The target is the sigma 54-interacting transcriptional regulator from Bacillus, and the binder is a minibinder of 89 residues.

Target sequence: MAKQFTKNDQPVLITGEIGTGKSRFAQEMAHSFAAQASMKYIYCPIVDEVTLQEAFTHAANHVLYLDEVSAFSIPMQHQVIRFLEDSPATKIIASSSLSLEAMSVSSSFLPELFYRLNVLHIP
Starting binder, the first template: NSEREERKIRFAALLLMFFRLLDRNEDNPEIMEELEEFMAENMPELYKFYKGEALSYEELLAYLEYLASDEDIIEKFEEFLREIIRRIQ

Every structure and every binding outcome below is a prediction computed from modelled complexes of the two proteins; none is a measurement.

Q: The first mutant carries F49V, on the binder's helix 3. The model does not settle on a placement for the template, so F49 has no dependable target contacts. Does F49V weaken the predicted interaction between the binder and the target?

A: Yes, the interaction is predicted to weaken, and the template stays as it was. V49 has no reliable placement either, so contacts cannot explain the loss. One inference is that valine, smaller and not aromatic, offers less surface for packing than phenylalanine.

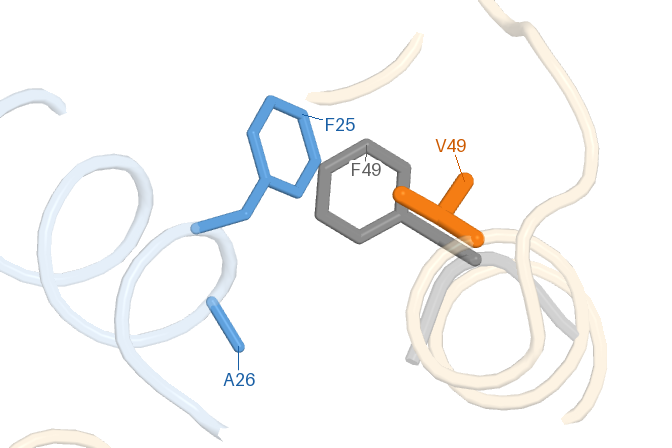
Close-up of F49V, with the old side chain in gray, the new one in orange and the target's F25 and A26 in blue. Only one of the repeated predictions is pictured each time, with dashes for its possible hydrogen bonds; the description keeps to bonds found in a majority of the models.

Q: The next mutant carries E78A, on helix 5 of the binder. E78 has no dependable contact in the template. What consequence does E78A have for the predicted binding of the binder to the target?

A: Binding is predicted to become weaker, so E78 is kept. A78 is not confidently placed, and no contact accounts for the result. The substitution removes a negative charge, but whether that matters here is left open.

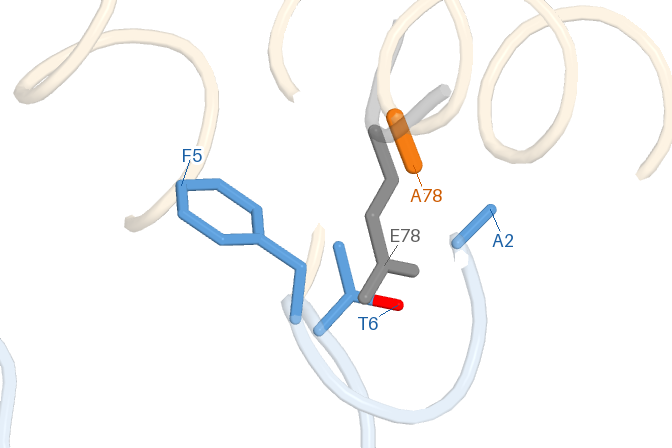
Close-up of E78A beside the target's A2, F5 and T6.

Q: This mutant combines A12K + L16M + F19H, all on the binder's helix 1. None of the three old residues has a trustworthy contact in the template. Is the combination a predicted gain in affinity?

A: No, it is predicted to reduce affinity, and none of the three is carried forward. The new residues have no settled placement. The set puts a charge at 12 and a more polar ring at 19, which may suit a greasy surface poorly, but the three were tried together and the loss cannot be assigned to any one.

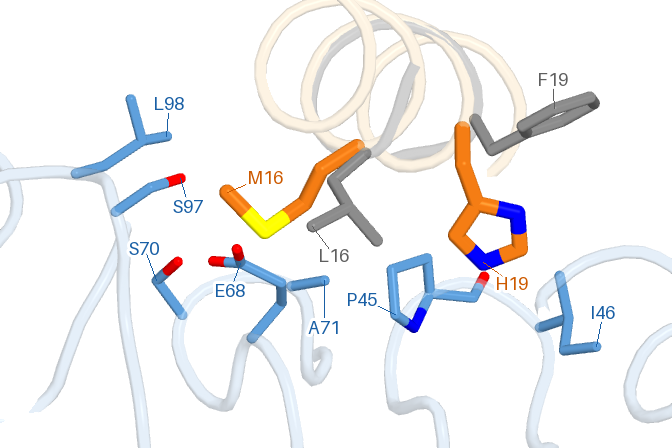
Close-up of L16M and F19H, with the old binder laid onto the new pose, near target residues including P45, I46, E68 and L98.

Q: Here the substitution is Q89D, at the binder's last residue, in a loop. Q89 has no dependable contact in the template. Does Q89D weaken the predicted interaction?

A: No, the predicted interaction is essentially unaffected, and the template keeps Q89. D89 is no better placed than Q89 was, so the contacts say nothing about why. Both side chains are polar, which may be why the exchange is tolerated.

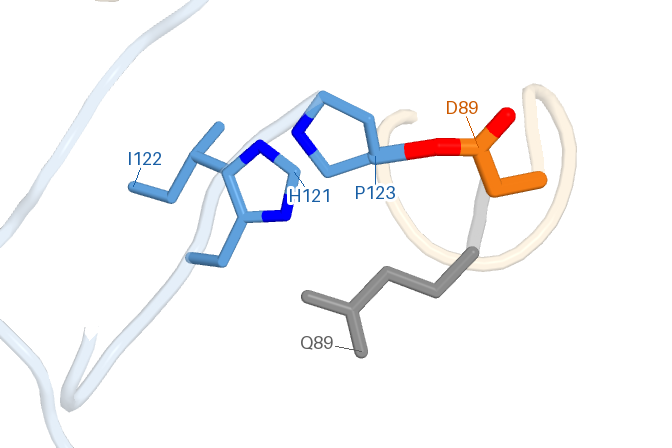
Close-up of Q89D near the target's H121, I122 and P123.

Q: The substitution D23Q falls near the end of the binder's helix 1. In the template, D23 has no contact that can be relied on. What consequence does D23Q have for predicted binding?

A: Binding is predicted to become weaker, and D23 stays. The model gives Q23 no firm position. Glutamine is still polar but lacks aspartate's negative charge, so the charge may be what counts; that is an inference, not something the contacts show.

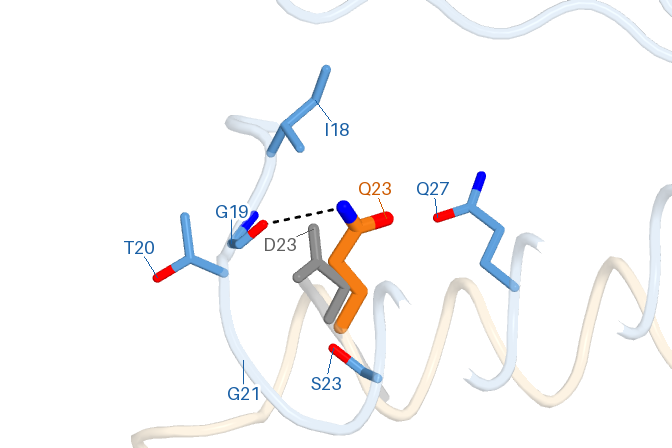
Close-up of D23Q by the target's G19, T20, G21 and S23.

Q: Now L15Y, in the middle of helix 1. L15 has no dependable target contact in the template. Is L15Y predicted to be a gain-of-affinity substitution?

A: No, it is predicted to reduce affinity, and the template is unchanged. Y15 is not confidently placed, so the contacts offer no explanation. Tyrosine is bulkier than leucine and brings a polar hydroxyl, and either could be unwelcome here.

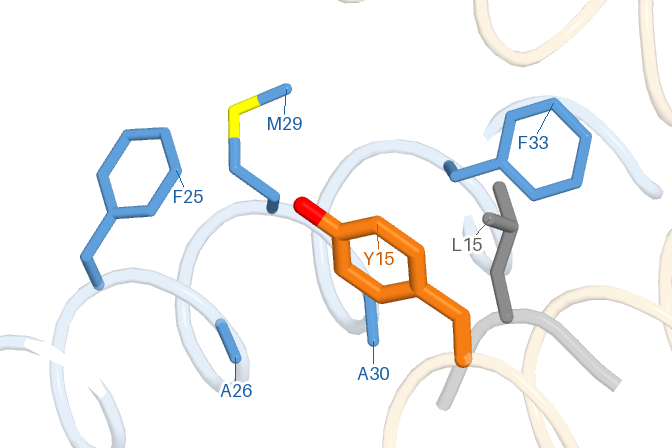
Close-up of L15Y near the target's F25, M29, A30 and F33.

Q: Y50W swaps one large aromatic residue for another on the binder's helix 3. Y50 has no reliable contact in the template. Does Y50W weaken the predicted interaction?

A: No, predicted binding is about the same, and Y50 is retained. W50 does gain a visible position: it rests against the target's K22 and A26, and its own backbone hydrogen-bonds to K22. Those contacts bring no predicted benefit, perhaps because the two aromatic side chains do much the same job.

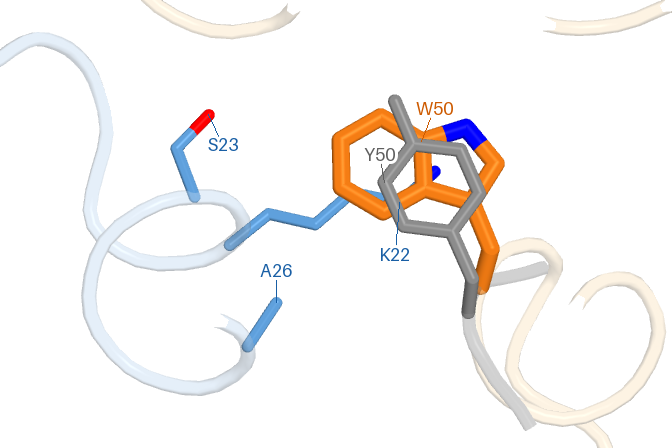
Close-up of Y50W against the target's K22, S23 and A26.

Q: Position 49 comes up again, this time as F49Y. F49 is still without a dependable contact in the template. What consequence does F49Y have for predicted binding?

A: None to speak of; binding is predicted to be unchanged, and the template keeps F49. Y49 makes only glancing contact with the target's F25, A26 and M29. Tyrosine keeps the aromatic ring that valine lacked, which may be why this substitution is tolerated where F49V was not.

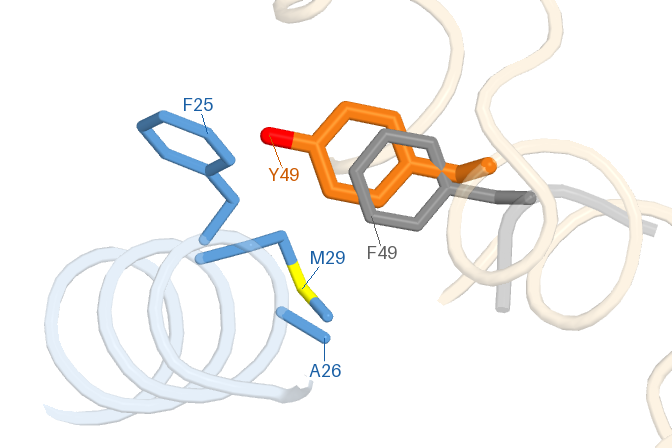
Close-up of F49Y near the target's F25, A26 and M29.

Q: This mutant joins E5Q + E78S + R82E. E5 is near the start of helix 1, while E78 and R82 are on helix 5. None has a dependable contact in the template. Is the combination a predicted gain in affinity?

A: Yes, affinity is predicted to improve, and all three substitutions pass into the new template. The Q5 side chain now hydrogen-bonds to the backbone of the target's A37, while S78 and E82 hold no steady target contact. Q5 is thus the only one with a visible role, but the three arrived together and the credit cannot be divided.

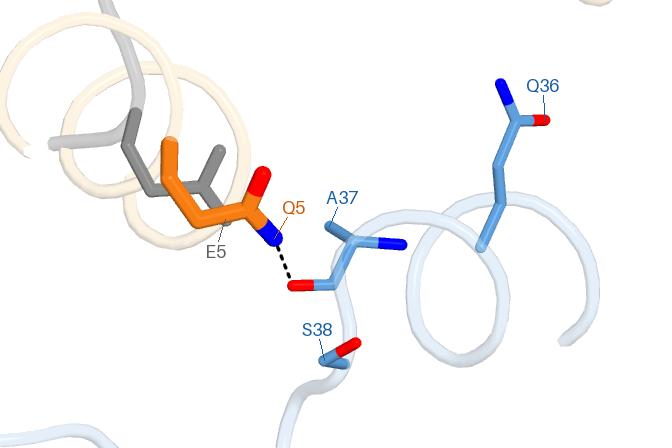
Close-up of E5Q by the target's Q36, A37 and S38.

Q: Back to the binder's last residue, with Q89I. In the new template the Q89 side chain hydrogen-bonds to the backbone of the target's H121 and also lies against that residue. Does Q89I weaken the predicted interaction?

A: Yes, by a large margin in the prediction, and Q89 stays. I89 has no confident placement. Isoleucine's side chain cannot hydrogen-bond, so losing the link to H121 is a likely part of the cause.

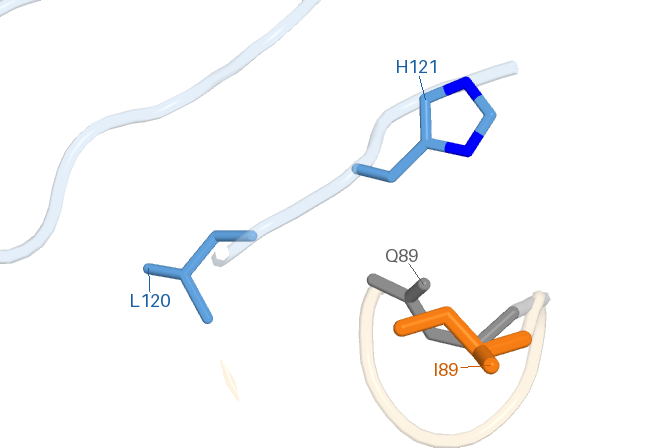
Close-up of Q89I, laid onto the earlier design's pose, by the target's L120 and H121.

Q: I9Q replaces a greasy residue on helix 1 with a polar one. I9 packs against the target's A37 and V63. What consequence does I9Q have for predicted binding?

A: Binding is predicted to become stronger, and I9Q joins the template. The Q9 side chain hydrogen-bonds to the backbone of the target's A37, S38 and V63 while still packing on A37 and V63, and now on S38 and M39 too. Nearby, Q5 adds packing on A37 and a hydrogen bond to S38, and the R10 side chain reaches the backbone of the target's A89. The likely reason is that glutamine can pair with exposed backbone where isoleucine cannot.

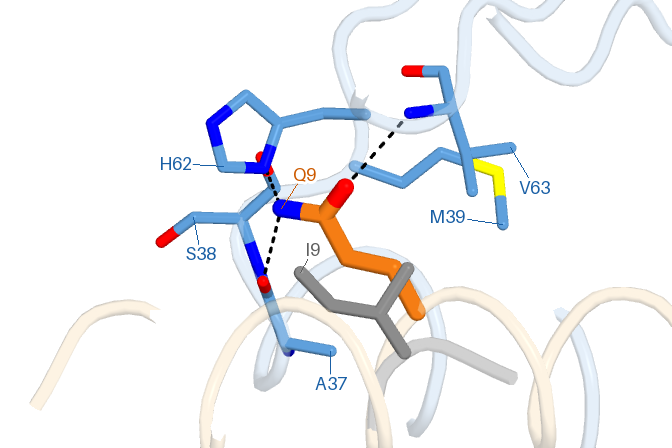
Close-up of I9Q among the target's A37, S38, M39, H62 and V63.

Q: Three substitutions come together here: K8R + R24K on helix 1 and L60A on helix 4. K8 only grazes the target's F33 and A37. The R24 side chain hydrogen-bonds to the backbone of E17 and P123 and packs on P123, and L60 packs on M29. Is the combination a predicted gain in affinity?

A: No, it is predicted to reduce affinity, and all three are dropped. R8 hydrogen-bonds to the backbone of Q36 and packs on A37; K24 bonds to the backbone of T15 and P123; A60 still touches M29. Elsewhere, the binder's L46 and F49 gain packing on M29 and Y57 bonds to the backbone of E28, but A13 loses I93, F19 loses M29 and R10 loses A89. Contacts shift both ways, and the loss cannot be pinned on one substitution.

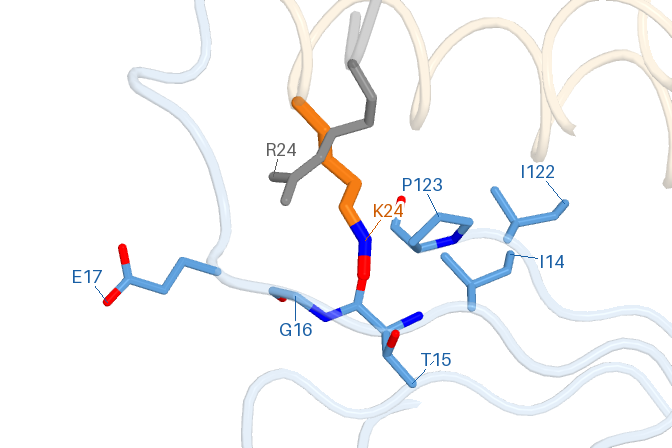
Close-up of R24K, from the mutant with K8R and L60A, near the target's T15, E17, I122 and P123.

Q: R20K exchanges one positive residue for another on helix 1. The R20 side chain packs on the target's I14 and I122 and hydrogen-bonds to the backbone of T15 and E17. Does R20K weaken the predicted interaction?

A: Yes, the predicted loss is large, and R20 is kept. The whole pose shifts: K20 still packs on I14 but now forms a salt bridge with the target's D67, and Q9 loses its bonds to the backbone of S38 and V63. Arginine can make more hydrogen bonds than lysine, so charge alone is probably not enough here.

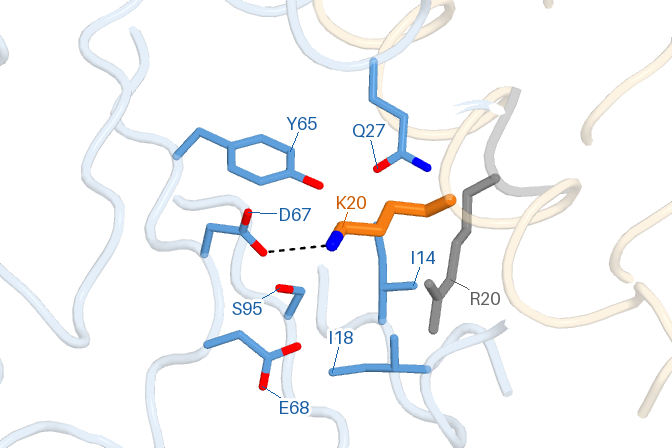
Close-up of R20K among target residues including I14, I18, D67 and E68.

Q: K51E reverses a charge on the binder's helix 3. K51 has no steady contact with the target. What consequence does K51E have for predicted binding?

A: Binding is predicted to become stronger, and K51E enters the template. E51 forms a salt bridge with the target's K22, Y50 now packs on that same lysine, and Q9 gains contact with H62. A negative side chain facing a positive one is the plausible reason.

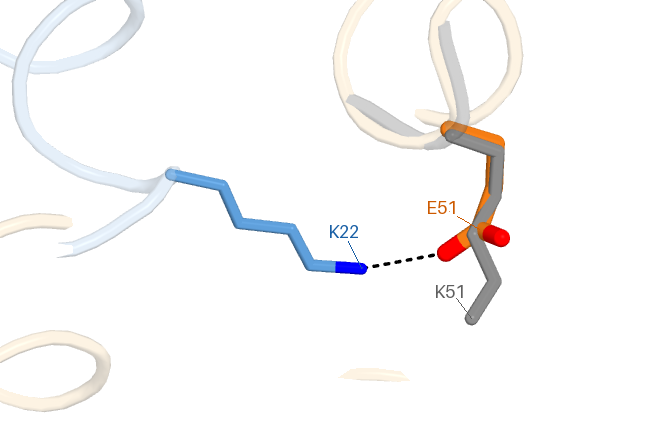
Close-up of K51E facing the target's K22.

Q: R10D is another charge reversal, on helix 1. R10 packs on the target's N8, and its own backbone hydrogen-bonds to that residue. Is R10D predicted to be a gain-of-affinity substitution?

A: No, it is predicted to reduce affinity greatly, and R10 remains. D10 forms a salt bridge with the target's K40 and packs on F5 and V63. Meanwhile Q5 loses its bond to S38, and Q9 loses S38 and M39. The new charge pairing apparently does not repay what its neighbors give up.

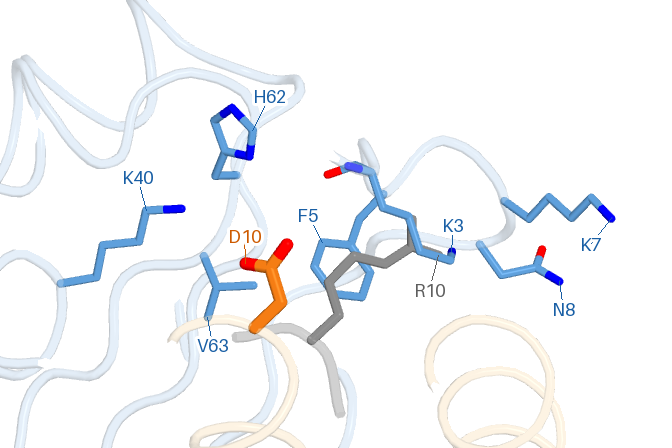
Close-up of R10D among the target's F5, N8, K40 and V63.

Q: L16F enlarges a greasy side chain on helix 1. L16 packs on the target's A30, H31, M39 and Y65. Does L16F weaken the predicted interaction?

A: Yes, the prediction is a large loss, and L16 stays. F16 keeps all of those contacts and adds A34, and L61, E65 and A68 of the binder also gain contacts, while Q9 loses H62 and F19 loses M29. The contact changes do not clearly explain so large a drop; the ring may simply be too bulky for the space.

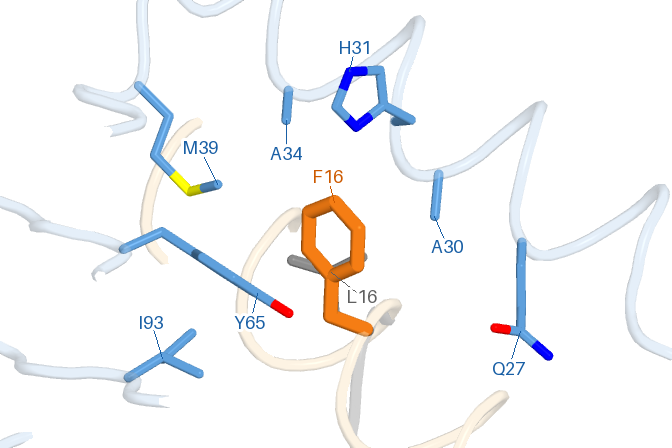
Close-up of L16F among the target's A30, H31, A34, M39 and Y65.

Q: L22I is a subtle change of shape on helix 1. L22 only brushes the target's S23. What consequence does L22I have for predicted binding?

A: None; binding is predicted to be about the same, and L22 is kept. I22 brushes S23 just as lightly, as might be expected from two greasy residues of equal size. The salt bridge between the binder's E51 and the target's K22 is absent from this model, yet the predicted outcome hardly moves.

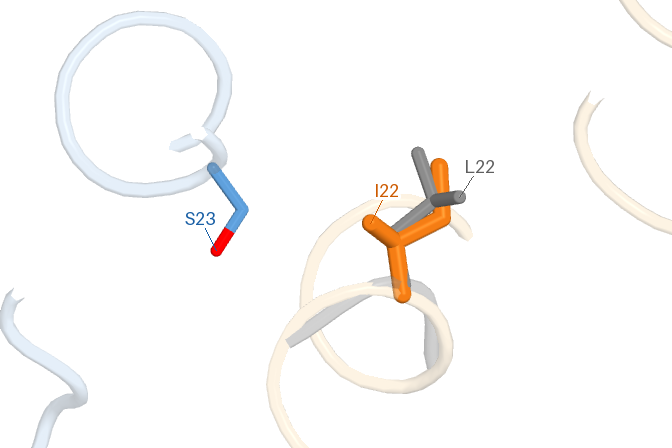
Close-up of L22I beside the target's S23.

Q: F11K puts a charge in place of an aromatic ring on helix 1. F11 packs on the target's F33. Is F11K predicted to be a gain-of-affinity substitution?

A: No, it is predicted to reduce affinity by a wide margin, and F11 stays. K11 has no dependable placement. A charged, flexible side chain is a poor substitute for a ring against phenylalanine, which probably accounts for much of the loss.

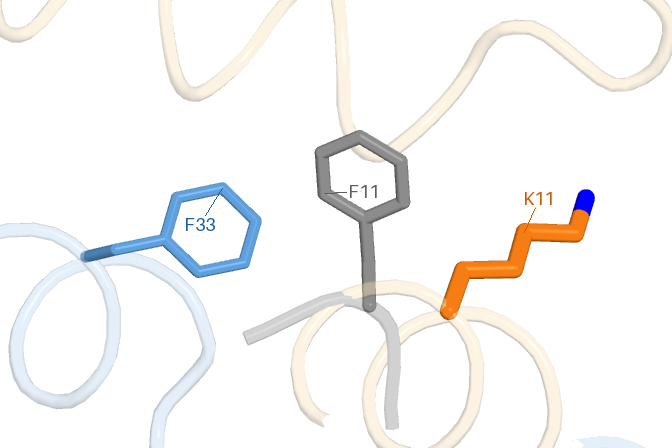
Close-up of F11K by the target's F33.

Q: R24K returns, now alone. The R24 side chain hydrogen-bonds to the backbone of the target's T15, E17 and P123 and packs on P123. Does R24K weaken the predicted interaction?

A: No, predicted binding is essentially unaffected, and the template keeps R24. K24 retains only the packing on P123, while Q5 loses its bonds to A37 and S38 and Q9 loses H62. Why those losses cost so little is not clear from the contacts. The kept positive charge may help.

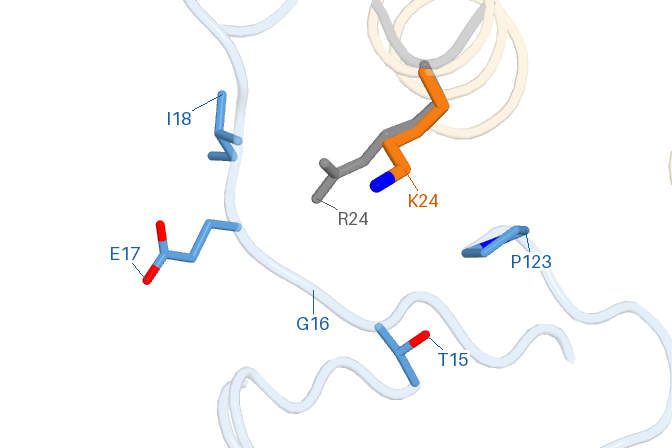
Close-up of R24K near the target's T15, E17 and P123.

The best design is the last template, which carries E5Q + E78S + R82E + I9Q + K51E and is predicted to bind far better than the starting binder: NSERQERKQRFAALLLMFFRLLDRNEDNPEIMEELEEFMAENMPELYKFYEGEALSYEELLAYLEYLASDEDIIEKFSEFLEEIIRRIQ

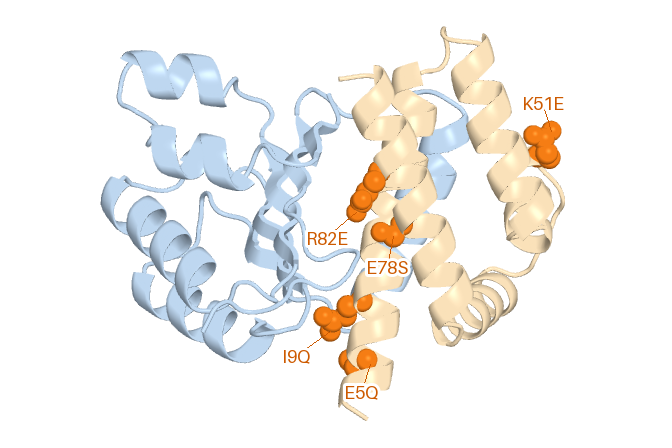
The whole final complex, with the target in pale blue, the binder in pale orange and the side chains that differ from the start as orange spheres.

What does this target want from a binder? The predictions favor a first helix that carries most of the interface, greasy where it meets greasy residues and polar where it meets backbone. At 9, glutamine is favored over isoleucine because, it seems, it can bond to the backbone of the target's A37, S38 and V63. Glutamine at 5 works beside it, though its own share of the gain was never isolated. Position 11 calls for an aromatic ring against F33, not a charge. Position 16 favors leucine: phenylalanine does badly, and methionine was tried only in a losing combination.

Charge needs placing with care. Position 20 wants arginine specifically, bonded to the backbone around T15 to E17, whereas 24 accepts arginine or lysine. Aspartate at 23 is favored over glutamine, and in the final model it bonds to G19 and S23 of the target. Position 10 should not be made acidic. An acid at 51 suits the target's K22, although L22I shows that the modelled salt bridge can vanish at little predicted cost.

Away from helix 1, position 49 favors an aromatic residue over valine, and 50 accepts tyrosine or tryptophan. Position 89 should stay polar: glutamine bonds to the backbone of H121, aspartate seems tolerated and isoleucine does not. Position 78 remains a puzzle, since alanine does worse alone while serine appears in a winning combination. The verdicts on 15, 23, 49, 50 and 78, and on aspartate at 89, deserve extra caution, because they were reached before the template had a dependable pose. Above all, the predictions warn against greasy side chains where the target offers backbone to bond with, charges where it offers a greasy face, and extra bulk where leucine already fits.